Scientist: What surface of the target does this antibody cover?

Colleague: It covers two loops and a neighbouring helix, plus a little of one strand, on a DUF503 domain-containing protein from Savagea. Every structure and binding outcome here is predicted from a modelled interface, and none is measured.

Scientist: The target sequence is: MIVSYECTFFIPAVHSLKAKRSIVQRMVQRARQRYNVSVSEVDFQDVWQRATIAVVAVSETKAVAEREVERVLALFESEVEWELTELVKDYF

The starting antibody Fv is: VH: QVQLVESGPEMRKPGESLKISCKTSGYNFIKYYIAWVRQLPGKGLQWMGIIDPKDGWIRYHPSVQGHVTMSTDSSLTTAYLQWSSLKASDTGIYYCARLKDDDDKPAGLDSWGQGTLVTVSS VL: DIQLTQSPDSLAVSLGERATINCKSSQSLLFSSNGKNYLAWYQHKSGQPPKLLFFWASTRASGVSDRFSGSGSGTDFTLTIDNLQAEDVALYYCQHLYELPLNFGQGTKLEIK

This is the structural model for those sequences.
Amino acid sequence: MIVSYECTFFIPAVHSLKAKRSIVQRMVQRARQRYNVSVSEVDFQDVWQRATIAVVAVSETKAVAEREVERVLALFESEVEWELTELVKDYF
Amino acid sequence: QVQLVESGPEMRKPGESLKISCKTSGYNFIKYYIAWVRQLPGKGLQWMGIIDPKDGWIRYHPSVQGHVTMSTDSSLTTAYLQWSSLKASDTGIYYCARLKDDDDKPAGLDSWGQGTLVTVSS
Amino acid sequence: DIQLTQSPDSLAVSLGERATINCKSSQSLLFSSNGKNYLAWYQHKSGQPPKLLFFWASTRASGVSDRFSGSGSGTDFTLTIDNLQAEDVALYYCQHLYELPLNFGQGTKLEIK
Repeated sequence: MIVSYECTFFIPAVHSLKAKRSIVQRMVQRARQRYNVSVSEVDFQDVWQRATIAVVAVSETKAVAEREVERVLALFESEVEWELTELVKDYF
Repeated sequence: QVQLVESGPEMRKPGESLKISCKTSGYNFIKYYIAWVRQLPGKGLQWMGIIDPKDGWIRYHPSVQGHVTMSTDSSLTTAYLQWSSLKASDTGIYYCARLKDDDDKPAGLDSWGQGTLVTVSS
Repeated sequence: DIQLTQSPDSLAVSLGERATINCKSSQSLLFSSNGKNYLAWYQHKSGQPPKLLFFWASTRASGVSDRFSGSGSGTDFTLTIDNLQAEDVALYYCQHLYELPLNFGQGTKLEIK
């Protein structure tokens, strides 16, 4: 079972691409280190205050895979200045 | 003193390869993006793209995507622009420049190389 | 992509008079979160690299004469050169820094009348 979330964030405190890339890279690396997921920034790389991050997990059951992805989303939402603006869920 | 020194003028035929350089000094090379900007005959300044020397992250202008390659060597504090197969339409002046951040906001291209003339003709 | 259109393409102005160059953006360059307009101006003299004049529309770069001023917001921006001097003969470009690609305007040629 494969669970895929595409999470789009607005990050109003960031005013440059370099600052955005630094924050996004830190959170992506933290997610990879803590959870059994594949994770990457997949859209809005050219825009200073937006990012779409894809998070994918595979497990024997949908429930286990989705739990890992939900933990990553909770990690991203724990950032005070990251506002989730769109969430697209897919199950395979 | 911030300084960007580009390699000298180049003459080539269509289909040949070329790599030009932009040697930097006087600042922390990995802290700032390096941009490439060109001026083709009879045209204005054209944005070509940027590279982050810290990790090699690159964004090209669509008009040069797949035609040029940007790279850096942090040990030499040098940025490079490279063609695997030049076209006559590549004839022009190529500038490297530093993208300045001021208070985490982009503040423009504050330091420029002197420009490299590239001439491509049969 | 954001496009910048400068006007006029060229102008001739008498010494000591005022030159005005306009730049219009296809979309707003104002970051509402910080109130900054992400627009820069450059001077490009023959045989020299471009020189940064202004960033954030109206912030003067180091070493730029106070005869120059930048103004405007949103989509409409202006570079003004007061008391025009012979040394001001150049091409002038606006550039946005709002999002990649960081496109330039087509340029404006300034000459002495």

Numbering runs sequentially along each chain, without an antibody scheme. The first round is light Ser33Thr, in CDR-L1. What happens?

Colleague: The starting design has no reliable placement on the target, so the serine's contacts are unknown. The change comes out ahead in the prediction and is kept. Threonine rests against target Pro12 and hydrogen bonds to target His15 and Gln49. Its extra methyl probably adds packing while preserving a useful hydroxyl.

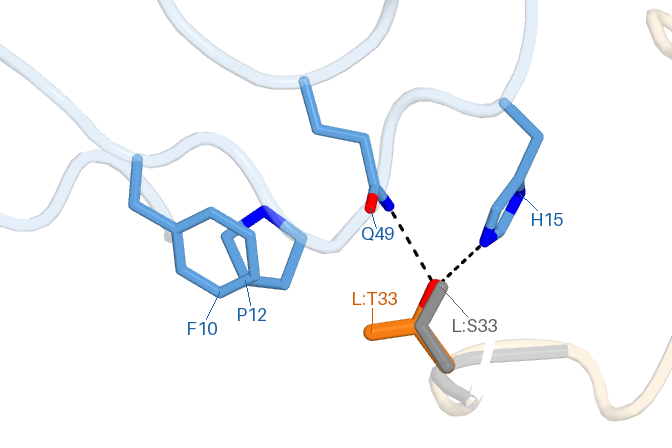
Light Ser33Thr, with the old side chain gray, the new one orange, and target Phe10, Pro12, His15 and Gln49 blue. Throughout, dashed lines are the polar contacts of just the one model drawn; a bond that most other predictions lack is treated as absent in the text.

Scientist: What about its neighbour, with light Asn34Ser?

Colleague: The asparagine lies against target His15. Serine comes out behind the best design so far in the prediction. It still touches His15, but heavy Tyr33 loses its packing with target Leu17, so the shorter side chain may shift how the whole antibody sits.

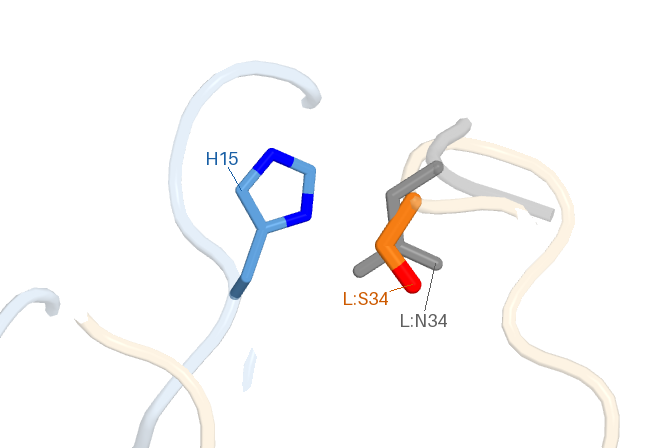
Light Asn34Ser beside target His15.

Scientist: How does heavy Asp52Ala + light Phe31Val fare?

Colleague: The aspartate, in CDR-H2, forms a salt bridge with target Arg21, and the phenylalanine, in CDR-L1, leans on target Trp48 and Gln49. The prediction puts the pair far behind, with no dependable placement. Losing either the charge or the ring could be responsible.

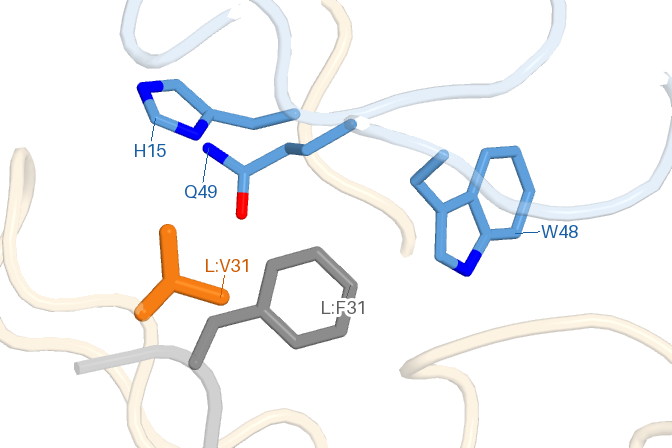
Light Phe31Val with target His15, Trp48 and Gln49.

Scientist: And light Leu102Phe, in CDR-L3?

Colleague: The leucine nestles against target Trp48. Phenylalanine comes out far behind in the prediction, and its contacts cannot be assigned. Both residues are hydrophobic, so the trouble may be fitting a larger, rigid ring into the leucine's space.

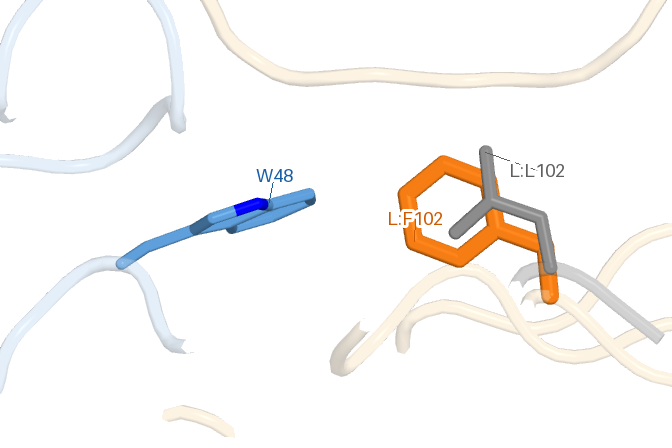
Light Leu102Phe next to target Trp48.

Scientist: In the same loop, what does light Tyr98Trp do?

Colleague: The tyrosine hydrogen bonds to target Trp48 through its own backbone. Tryptophan falls behind in the prediction and leaves the complex's arrangement uncertain. It offers the same backbone atoms, so that contact alone does not explain the result.

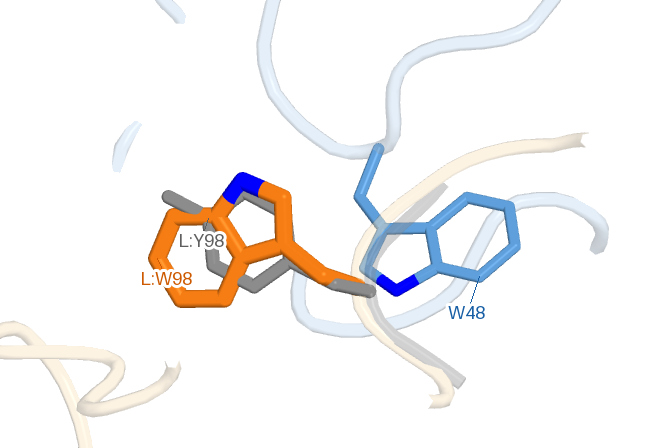
Light Tyr98Trp near target Trp48.

Scientist: And light Tyr98Asp?

Colleague: This replaces the same tyrosine, with its backbone bond to target Trp48. It comes out far behind in the prediction, again without a clear placement. Since tryptophan costs less, an aromatic side chain may help support this loop.

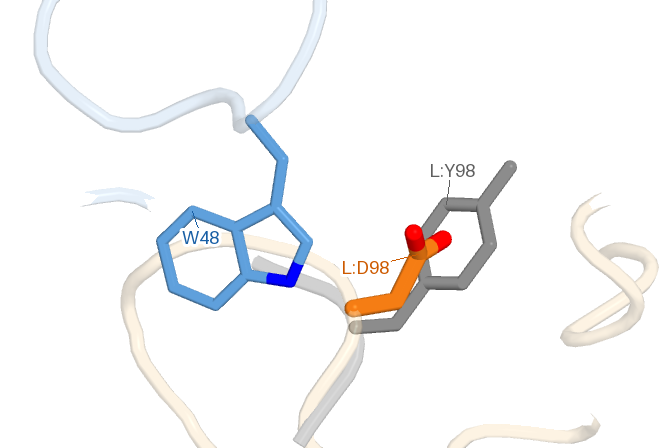
Light Tyr98Asp near target Trp48.

Scientist: What comes of heavy Trp57Phe + heavy Lys105Arg?

Colleague: The tryptophan, in CDR-H2, covers target Leu17 and Arg21, while the lysine, in CDR-H3, only grazes target His15 and Ser16. Together the changes land behind in the prediction, with no trustworthy contacts to read. A smaller ring might cover the helix less well, but the two effects cannot be separated.

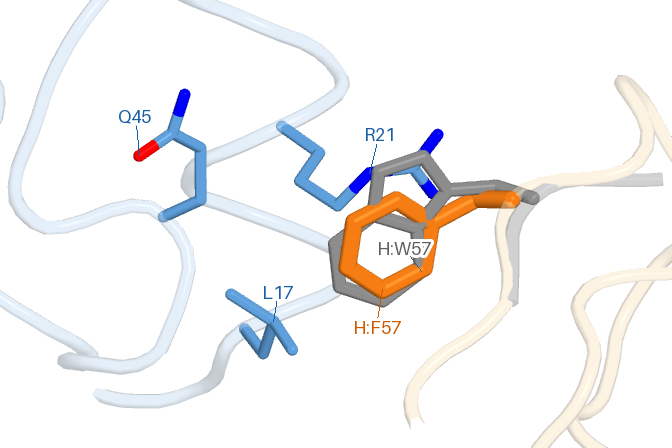
Heavy Trp57Phe with target Leu17, Arg21 and Gln45.

Scientist: Back in CDR-L1, how about light Tyr38Met?

Colleague: The tyrosine hydrogen bonds to the backbone of target His15 and presses against target Trp48. In the prediction, methionine comes out far behind. No convincing arrangement emerges, possibly because its side chain cannot donate that hydrogen bond.

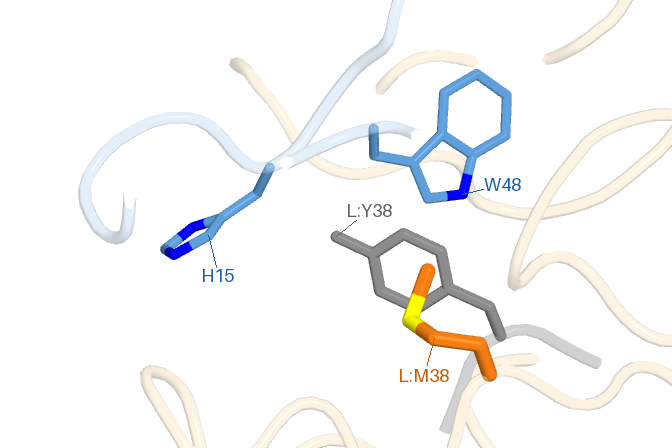
Light Tyr38Met with target His15 and Trp48.

Scientist: What does heavy Asp52Gly do on its own?

Colleague: This is the aspartate paired with target Arg21. Glycine finishes far behind in the prediction, with the antibody's position unresolved. Both designs lacking this carboxylate fare badly, which suggests the salt bridge matters, though glycine may also loosen the loop.

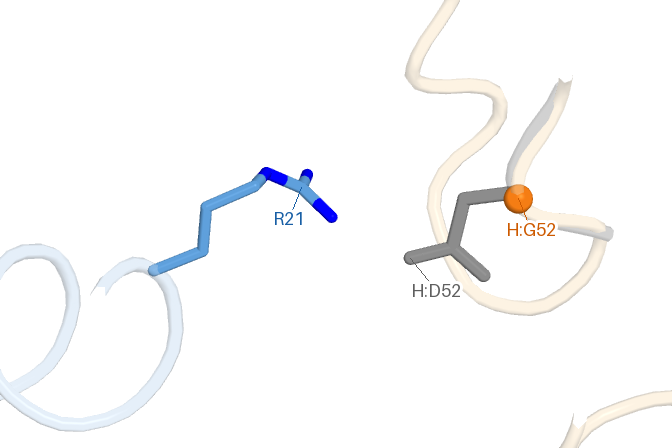
Heavy Asp52Gly, laid onto the earlier design's pose, beside target Arg21.

Scientist: And light Tyr38Lys?

Colleague: The best design so far still has tyrosine there, touching target Trp48 and bonding to the target His15 backbone. Lysine comes out ahead in the prediction and is carried forward. It keeps the His15 bond without the Trp48 packing. Elsewhere, heavy Asp55 gains a hydrogen bond to target Gln25, and heavy Asp101 bonds to and packs against target Ser16. Heavy Pro106 loses its packing with that serine, and light Leu97 its backbone bond to target Trp48. Taken with methionine, this suggests that a hydrogen bond donor matters more here than hydrophobic bulk.

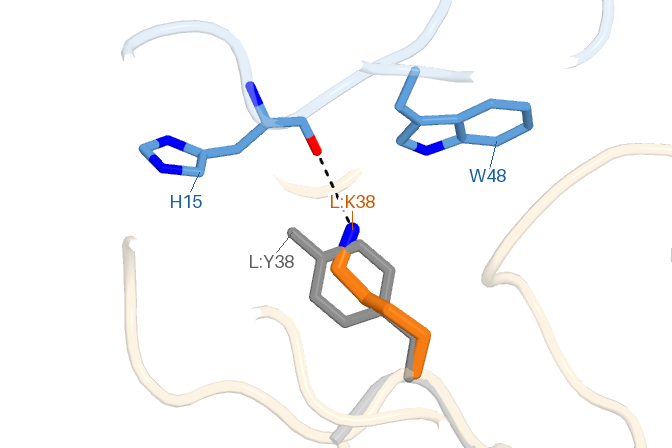
Light Tyr38Lys with target His15 and Trp48.

Scientist: What happens with light Leu97Thr, in CDR-L3?

Colleague: The leucine now only brushes target Trp48. The prediction places threonine far behind. It brushes Trp48 too, and light Thr33 gains packing with target Phe10, but heavy Asp101 and Asp103 lose hydrogen bonds to target Ser16. The leucine may act indirectly, helping to position CDR-H3.

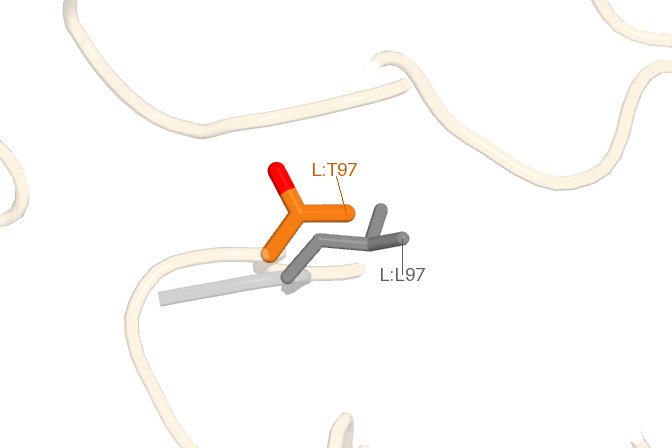
Light Leu97Thr, with no target residue close enough to draw.

Scientist: How does heavy Trp57Phe + light Thr33Ser turn out?

Colleague: The tryptophan now spans target Leu17, Arg21 and Gln45. The threonine sits against target Pro12 and hydrogen bonds to its backbone, as well as to target His15 and Gln49. This round comes out behind in the prediction. Phenylalanine reaches only Arg21, while serine keeps the hydrogen bonds but loses the Pro12 packing. Reduced coverage at either position could contribute.

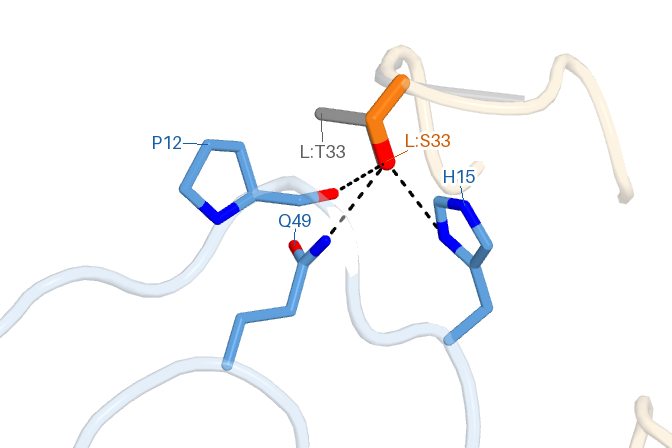
Light Thr33Ser with target Pro12, His15 and Gln49.

Scientist: And light Phe31Tyr + light Tyr98Val?

Colleague: The phenylalanine contacts target His15, Trp48 and Gln49, whereas the tyrosine now just skims Trp48. The pair ends up far behind in the prediction, without a credible placement. The added hydroxyl might crowd the interface, or valine might support CDR-L3 poorly, consistent with the other replacements there.

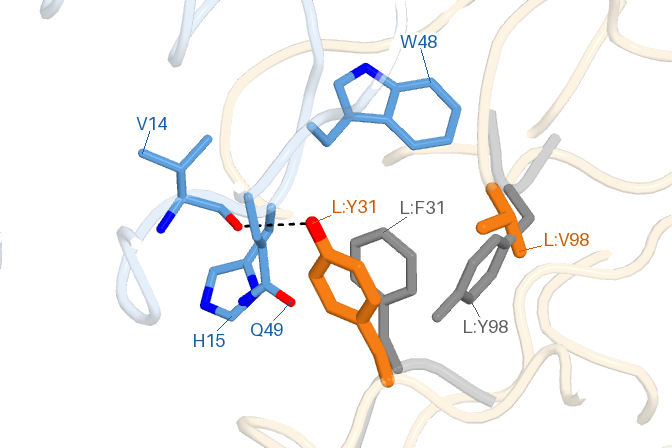
Light Phe31Tyr + light Tyr98Val with target Val14, His15, Trp48 and Gln49.

Scientist: What about heavy Tyr33Phe, in CDR-H1?

Colleague: The tyrosine lies on target Leu17 and Lys18 and hydrogen bonds to target Arg21. Phenylalanine moves ahead in the prediction, giving a new best design so far. Its ring packs against Leu17, Lys18 and Arg21. Target Lys18 also gains a hydrogen bond with the heavy Ile30 backbone and packing with heavy Asp52, while heavy Asp102 meets target His15. Removing the hydroxyl may let the helix settle closer.

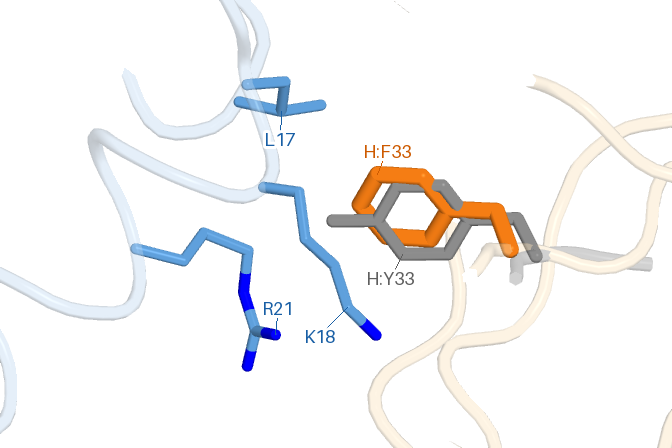
Heavy Tyr33Phe with target Leu17, Lys18 and Arg21.

Scientist: And heavy Leu99Phe + heavy Lys100Ser, in CDR-H3?

Colleague: Neither original residue touches the target consistently. The pair comes out ahead in the prediction and is kept. The replacements make no lasting contact either. Heavy Asp102 takes over from heavy Asp103 in hydrogen bonding to target Ser16 and stops packing against target His15, and heavy Asp52 loses its packing with target Lys18. The loop may be reshaped, but these contacts do not clearly explain the gain, and neither change alone can take the credit.

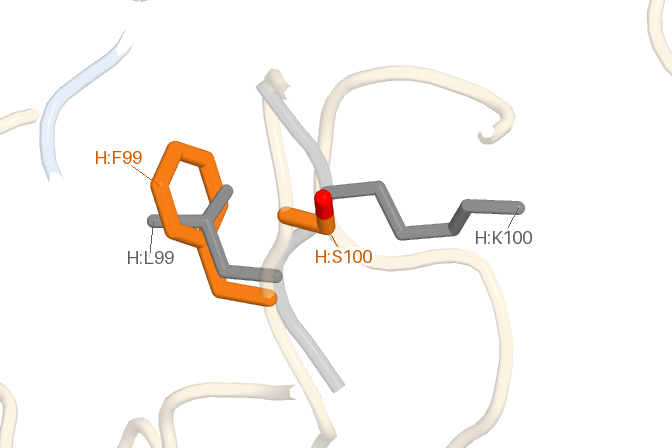
Heavy Leu99Phe + heavy Lys100Ser, with no target residue near enough to draw.

Scientist: Which design is best overall?

Colleague: The one carrying light Ser33Thr + light Tyr38Lys + heavy Tyr33Phe + heavy Leu99Phe + heavy Lys100Ser. It comes out far ahead of the start in the prediction, with a confidently modelled interface.

Its sequence is: VH: QVQLVESGPEMRKPGESLKISCKTSGYNFIKYFIAWVRQLPGKGLQWMGIIDPKDGWIRYHPSVQGHVTMSTDSSLTTAYLQWSSLKASDTGIYYCARFSDDDDKPAGLDSWGQGTLVTVSS VL: DIQLTQSPDSLAVSLGERATINCKSSQSLLFSTNGKNKLAWYQHKSGQPPKLLFFWASTRASGVSDRFSGSGSGTDFTLTIDNLQAEDVALYYCQHLYELPLNFGQGTKLEIK

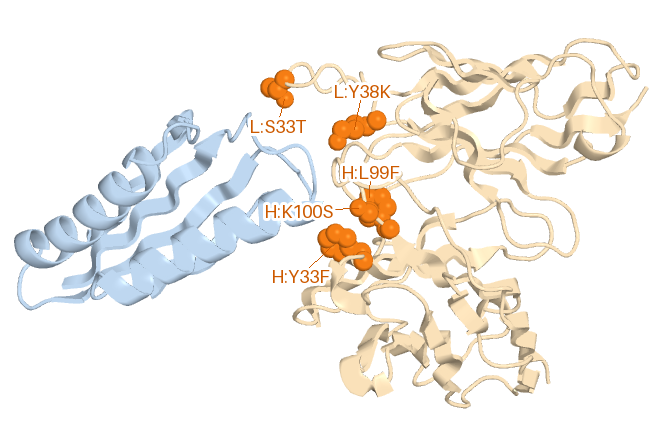
The whole final complex, with the target pale blue, the binder pale orange and the side chains that differ from the start as orange spheres.

Scientist: So what does this target want from a binder?

Colleague: At the target helix, the predictions favor aromatic packing flanked by acids. Heavy Phe33 and Trp57 cover target Leu17 and Arg21, heavy Asp52 pairs with target Lys18 and Arg21, and heavy Asp55 engages target Arg21 and Gln25.

Around target His15, they favor a hydroxyl with a methyl at light Thr33, a hydrogen bond donor at light Lys38, and packing from light Asn34, with heavy Asp101 and Asp102 meeting target Ser16. On the other loop, light Phe31 and Leu100 supply hydrophobic surface for target Trp48, and heavy Arg59 pairs with target Asp46.

The predictions argue against removing the acid at heavy 52, placing methionine at light 38, or shortening light Asn34. Shrinking the contacting rings at heavy 57 and light 31 also looks unfavorable, though that evidence comes from paired changes. They also favor keeping light Leu97, Tyr98 and Leu102, where every replacement tried falls behind even when direct contact with the target is slight.